Client: A glutamate within a histidine-rich zinc-binding motif marks this site on a neutral zinc metallopeptidase from Alphaproteobacteria.

The target sequence is: MARKIANAPSTAEMEAMARTALDRLPGRFTAQMGEIVLLVEEWPDKALLEGFGIENPLGLTGVYEGLPLTERSIEHSGTMPDRIRLFRRPILDEWAERGNETLEHLVAHVVIHEVGHHFGLSDEDMHALEDMAG

The starting nanobody is: DVQLVESGGGLVQAGGSLRLSCAASGFSDEDYTMYWGRQAPGKGREWVSFIRWSGGLTAYASSVKGRFTISRDNAKNTLYLQMNNLKPEDTALYYCAKAYSSISVLYPDSWGQGTQVTVSS

Consultant: The complexes are modeled, so every structure and binding outcome is a prediction rather than a measurement. Numbering runs sequentially along each chain, without an antibody scheme. Each variant is compared with the baseline, the best design so far.

Client: In the binder's CDR3, S101 grazes target T61, E94, R98 and V110, while Y107 rests on target H117 and hydrogen-bonds to it through the backbone. If the baseline acquires S101V and Y107S, which way would binding move?

Consultant: Downward, the prediction says. No reliable pose emerges, and neither mutation can be blamed separately.

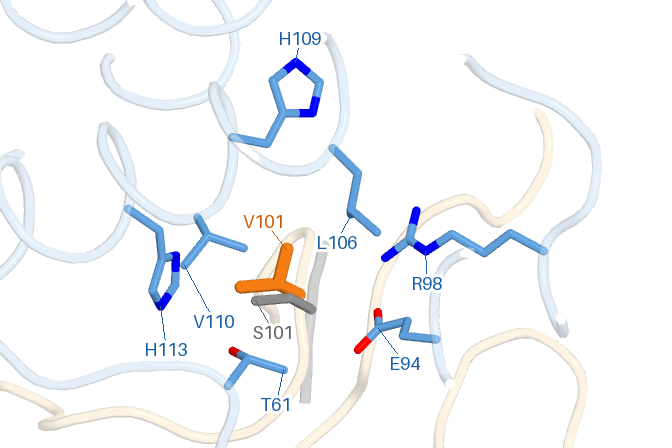
S101V near target E94 and V110, with the old side chain gray, the new one orange and target residues blue. Dashes in these pictures mark polar contacts in a single prediction; a bond that most other predictions lack is treated as absent in the text.

Client: Binder R52, in CDR2, forms salt bridges with target D93 and E97, and binder Y100, in CDR3, lies against target R98, H109 and H113. With R52H, Y100D and Y107Q, would the complex be more or less stable?

Consultant: Less stable in the model, with an uncertain pose. Removing a positive charge and two aromatic rings together may cost too much.

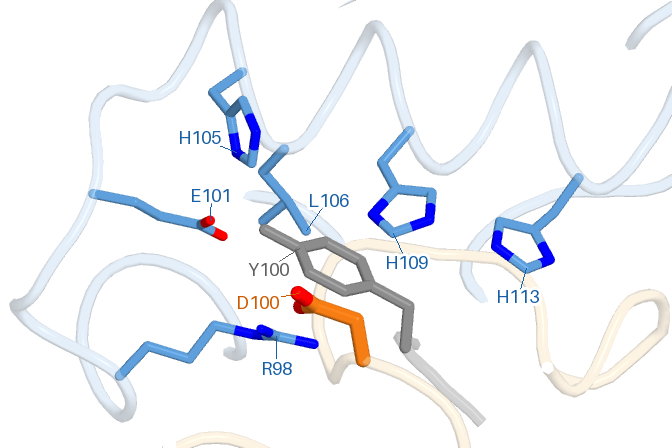
Y100D, overlaid on the earlier pose, near target R98, H109 and H113.

Client: Where does affinity go with Y100N alone, replacing that same ring?

Consultant: It is predicted to fall. No dependable placement results, perhaps because asparagine cannot cover the surface that tyrosine does.

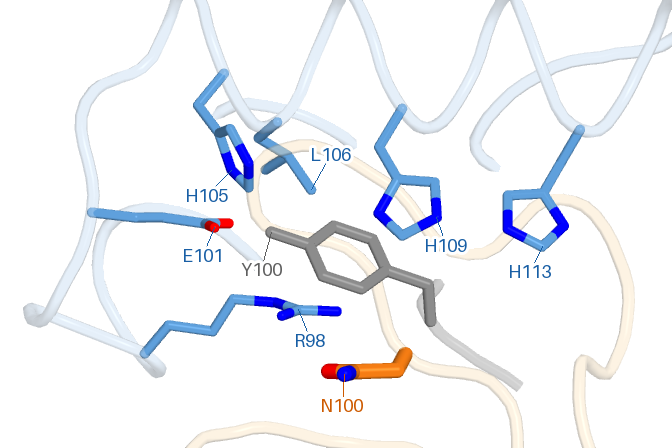
Y100N, overlaid on the earlier pose, near target R98, H109 and H113.

Client: In CDR3, S102 hydrogen-bonds to target T61 and E94, and I103 brushes target L60. Suppose the baseline gains S102R and I103R?

Consultant: Binding is expected to weaken. The pose is unresolved, but two long, charged side chains may crowd this stretch.

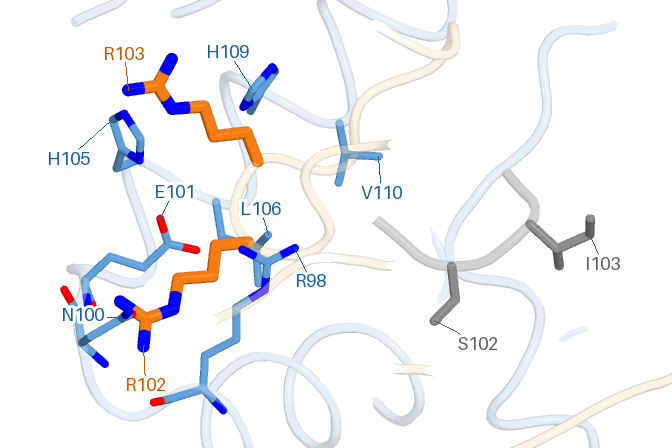
S102R and I103R, overlaid on the earlier pose, near target R98, L106 and H109.

Client: CDR3's D109 hydrogen-bonds to target H113. Would D109N make the complex more or less stable?

Consultant: Less stable, by prediction, with no trustworthy pose. Asparagine is similar in size, which suggests the charged carboxylate matters.

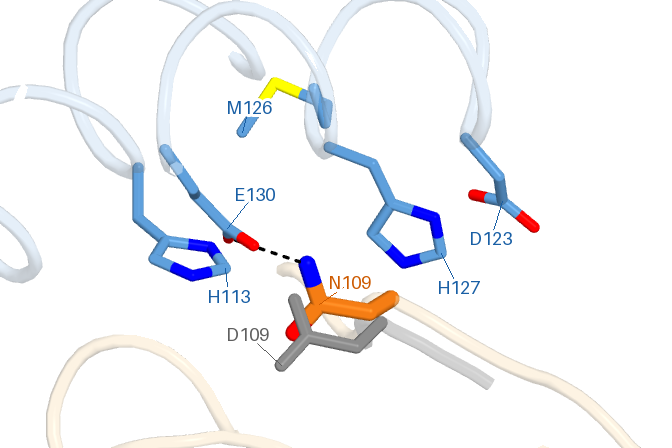
D109N near target H113, H127 and E130.

Client: Which way does affinity move with S102G, removing the hydroxyl that bonds to target E94?

Consultant: Predicted affinity stays about level, and the baseline is unchanged. Glycine only skims target G59, T61 and E94, but binder I103 gains a backbone hydrogen bond with target G59, which may compensate.

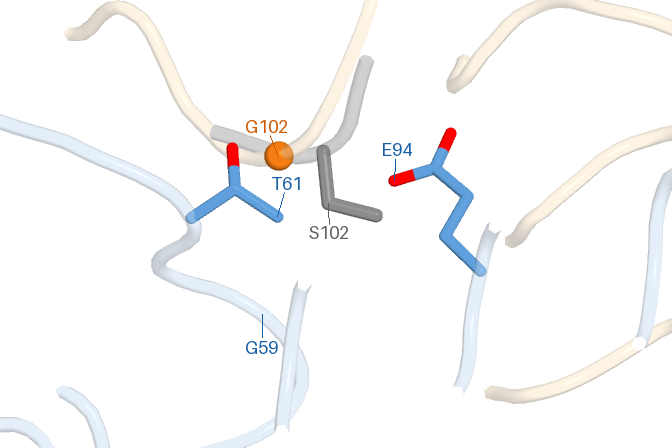
S102G near target G59, T61 and E94.

Client: CDR2's L57 sits against target N56 and L58. If the baseline takes L57R, where would binding go?

Consultant: Down, according to the model. No clear pose forms; arginine may be a poor substitute for leucine's compact nonpolar contact.

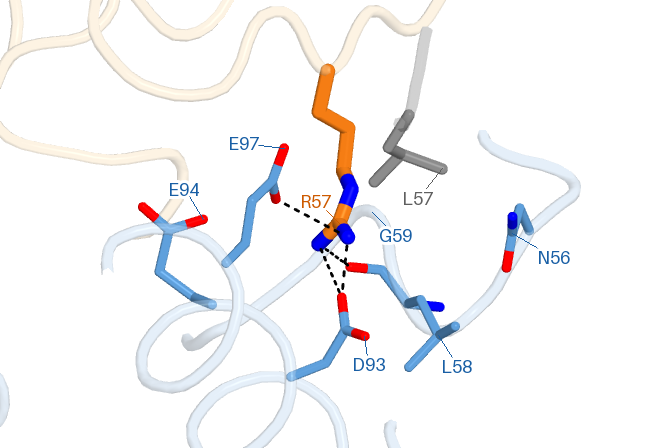
L57R near target N56 and L58.

Client: CDR3's S104 lightly touches target L60 and E114, while binder Y100 and D109 both contact target H113. How stable would the complex be with Y100T, S104F and D109P?

Consultant: Less stable, as computed, and without a convincing pose. That fits the single replacements of Y100 and D109, and leaves the effect of S104F unknown.

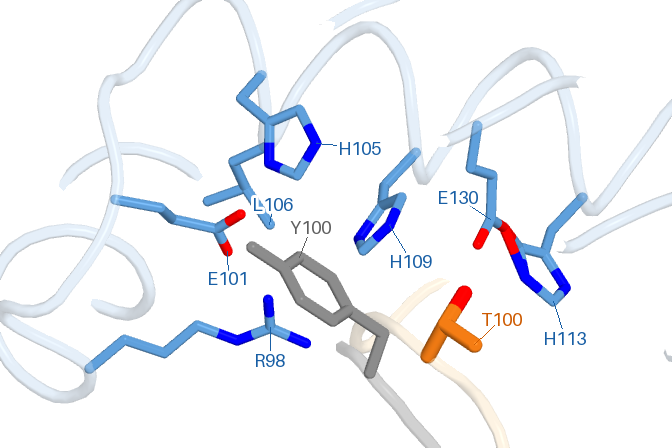
Y100T near target R98, H109 and H113.

Client: CDR1's D31 leans on target R98 and hydrogen-bonds to target N100. CDR3's V105 and L106 make no lasting contact. Where does affinity move with D31K, V105P and L106D?

Consultant: Upward in the prediction, so all three enter the baseline. K31 hydrogen-bonds with target R98 through backbone atoms, P105 settles against target F52 and I54, and D106 grazes F52. Proline may stiffen the loop while covering that hydrophobic patch, though no mutation is isolated.

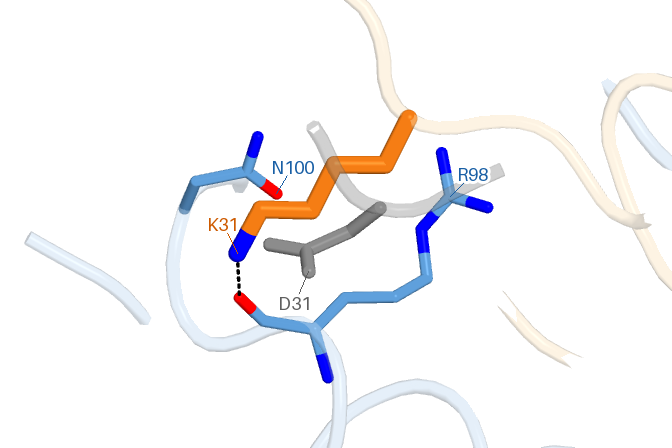
D31K near target R98 and N100.

Client: Binder S101 now skims target T61, E94, R98, L106 and V110, and S102 still bonds to T61 and E94. Would S101V with S102T make the complex more or less stable?

Consultant: More stable, the model indicates, and both carry forward. V101 nestles against target E94, L106, H109 and V110. T102 keeps bonds to T61 and E94 and adds contact with target G59. Binder R52 gains a salt bridge to E94, while binder Y100 and I103 lose some packing. Small branched side chains plausibly fill this space better.

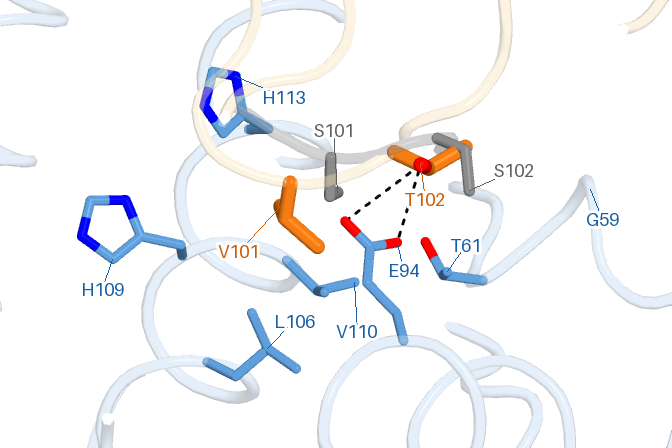
S101V and S102T near target T61, E94, L106 and V110.

Client: CDR1's D29 has no persistent contact, and binder Y107 still rests on target H117. What does affinity do with D29F and Y107S?

Consultant: It is predicted to rise, making this the baseline. S107 hydrogen-bonds to target E114, the motif glutamate, and still touches H117, while F29 finds no steady partner. Binder W53 now meets target E97 and R98, and binder K98 pairs with target E130, although binder K31 and S54 lose contacts. S101V and Y107S fare worse together in the starting design, so their value seems to depend on the surrounding sequence.

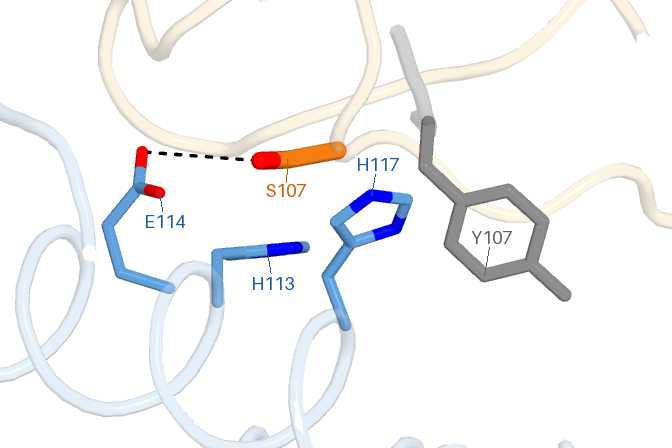
Y107S near target H113, E114 and H117.

Client: Binder K31 bonds through its backbone to target R98, and CDR2's F50 covers target G59. If the baseline acquires K31E and F50Q, which way would binding move?

Consultant: Sharply downward, by prediction. E31 keeps the backbone bond, and Q50 hydrogen-bonds to G59's backbone. However, binder W47 loses its bond to target F52, binder K98 its bridge to target E130, and binder Y100 its packing on target E101. Losing the ring or reversing the charge may unsettle the wider interface.

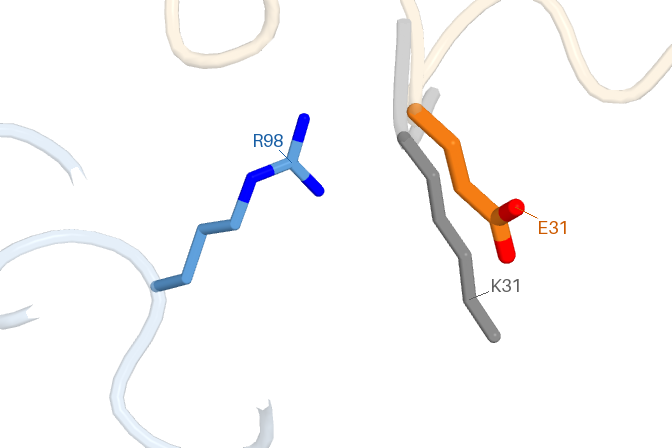
K31E beside target R98.

Client: CDR1's S28 has no steady contact, while binder T102 and S107 hydrogen-bond to target E94 and E114, respectively. Is the complex more or less stable with S28T, T102V and S107N?

Consultant: Less stable, as modeled. T28 stays unengaged, V102 keeps target G59 and T61 but loses E94, and N107 only brushes E114 and H117. Binder S104 gains a backbone bond to target G62 but loses its bond to E114, and the bridge to target E130 disappears. The lost glutamate contacts may matter collectively, since S102G alone is tolerated in the starting design.

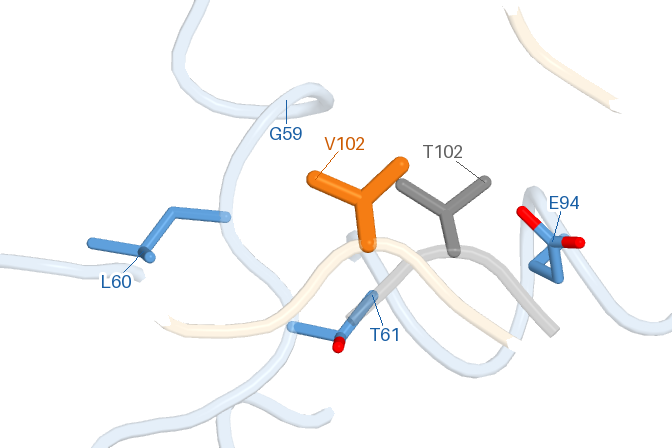
T102V near target G59, T61 and E94.

Client: Binder Y100 now spans target R98, E101, H105, L106 and H109. Binder I103 touches target H113, and binder D106 contacts target F52 and H117. Where does affinity go with Y100M, I103W and D106H?

Consultant: Predicted affinity drops steeply, and no credible pose remains. Losing tyrosine is again a plausible cause, and tryptophan may be too bulky, but the effects cannot be separated.

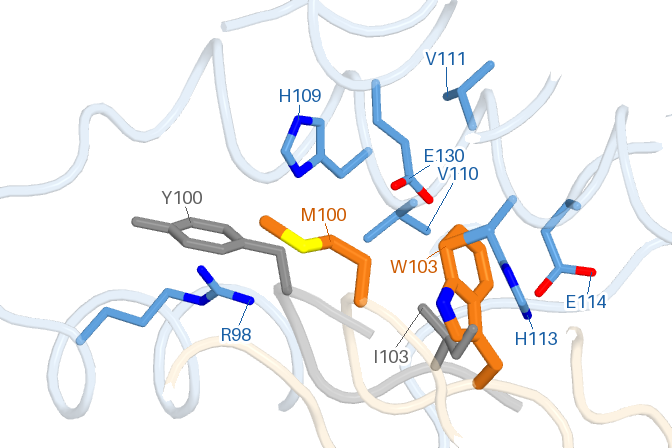
Y100M and I103W near target R98, H109 and H113.

Client: CDR2's G56 makes no regular contact. If the baseline takes G56S, where would binding move?

Consultant: Upward, the model predicts, and the mutation is kept. S56 hydrogen-bonds to target E97, while binder R52 loses its bridge to target E94. The added hydroxyl probably suits this acidic patch well enough to outweigh that loss.

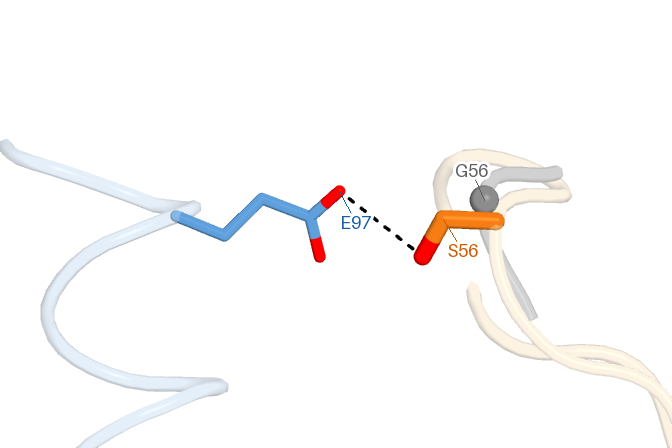
G56S beside target E97.

Client: Which design comes out best overall?

Consultant: The one carrying D29F, D31K, G56S, S101V, S102T, V105P, L106D and Y107S. Its predicted binding is far better than the starting design's, and its interface is modeled with confidence.

Its sequence is: DVQLVESGGGLVQAGGSLRLSCAASGFSFEKYTMYWGRQAPGKGREWVSFIRWSGSLTAYASSVKGRFTISRDNAKNTLYLQMNNLKPEDTALYYCAKAYVTISPDSPDSWGQGTQVTVSS

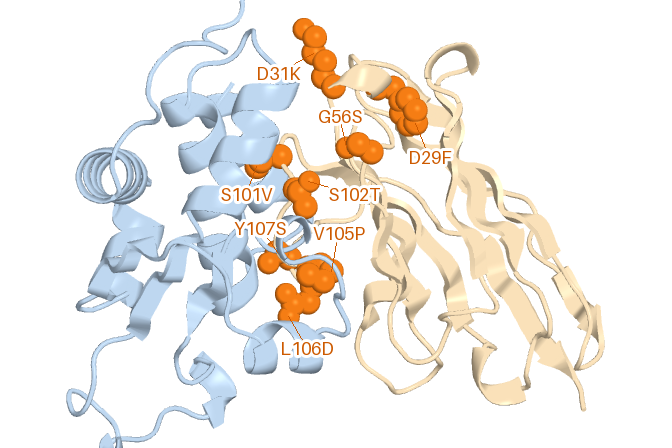
The final complex, with the target pale blue, the binder pale orange and the mutated side chains as orange spheres.

Client: So what does this target want from a binder?

Consultant: The predictions favor positive charge and hydroxyls in CDR2, where R52 bridges target D93 and E97, and S54 and S56 bond to E97. Nearby, they favor hydrophobic side chains at binder W47, F50, W53 and L57.

In CDR3, they favor aromatic Y100, followed by small branched V101 and T102. P105 covers target F52 and I54, and the small hydroxyls of S104 and S107 reach target E114. Binder K98 pairs with target E130, and acidic D109 now bonds to target H127. Several of these residues arrive in groups or are never varied, so their individual worth is uncertain.

The predictions argue against replacing binder Y100, neutralizing D109 or putting arginine at position 57. More tentatively, they disfavor bulky residues at positions 102 to 104 and the combination of K31E with F50Q.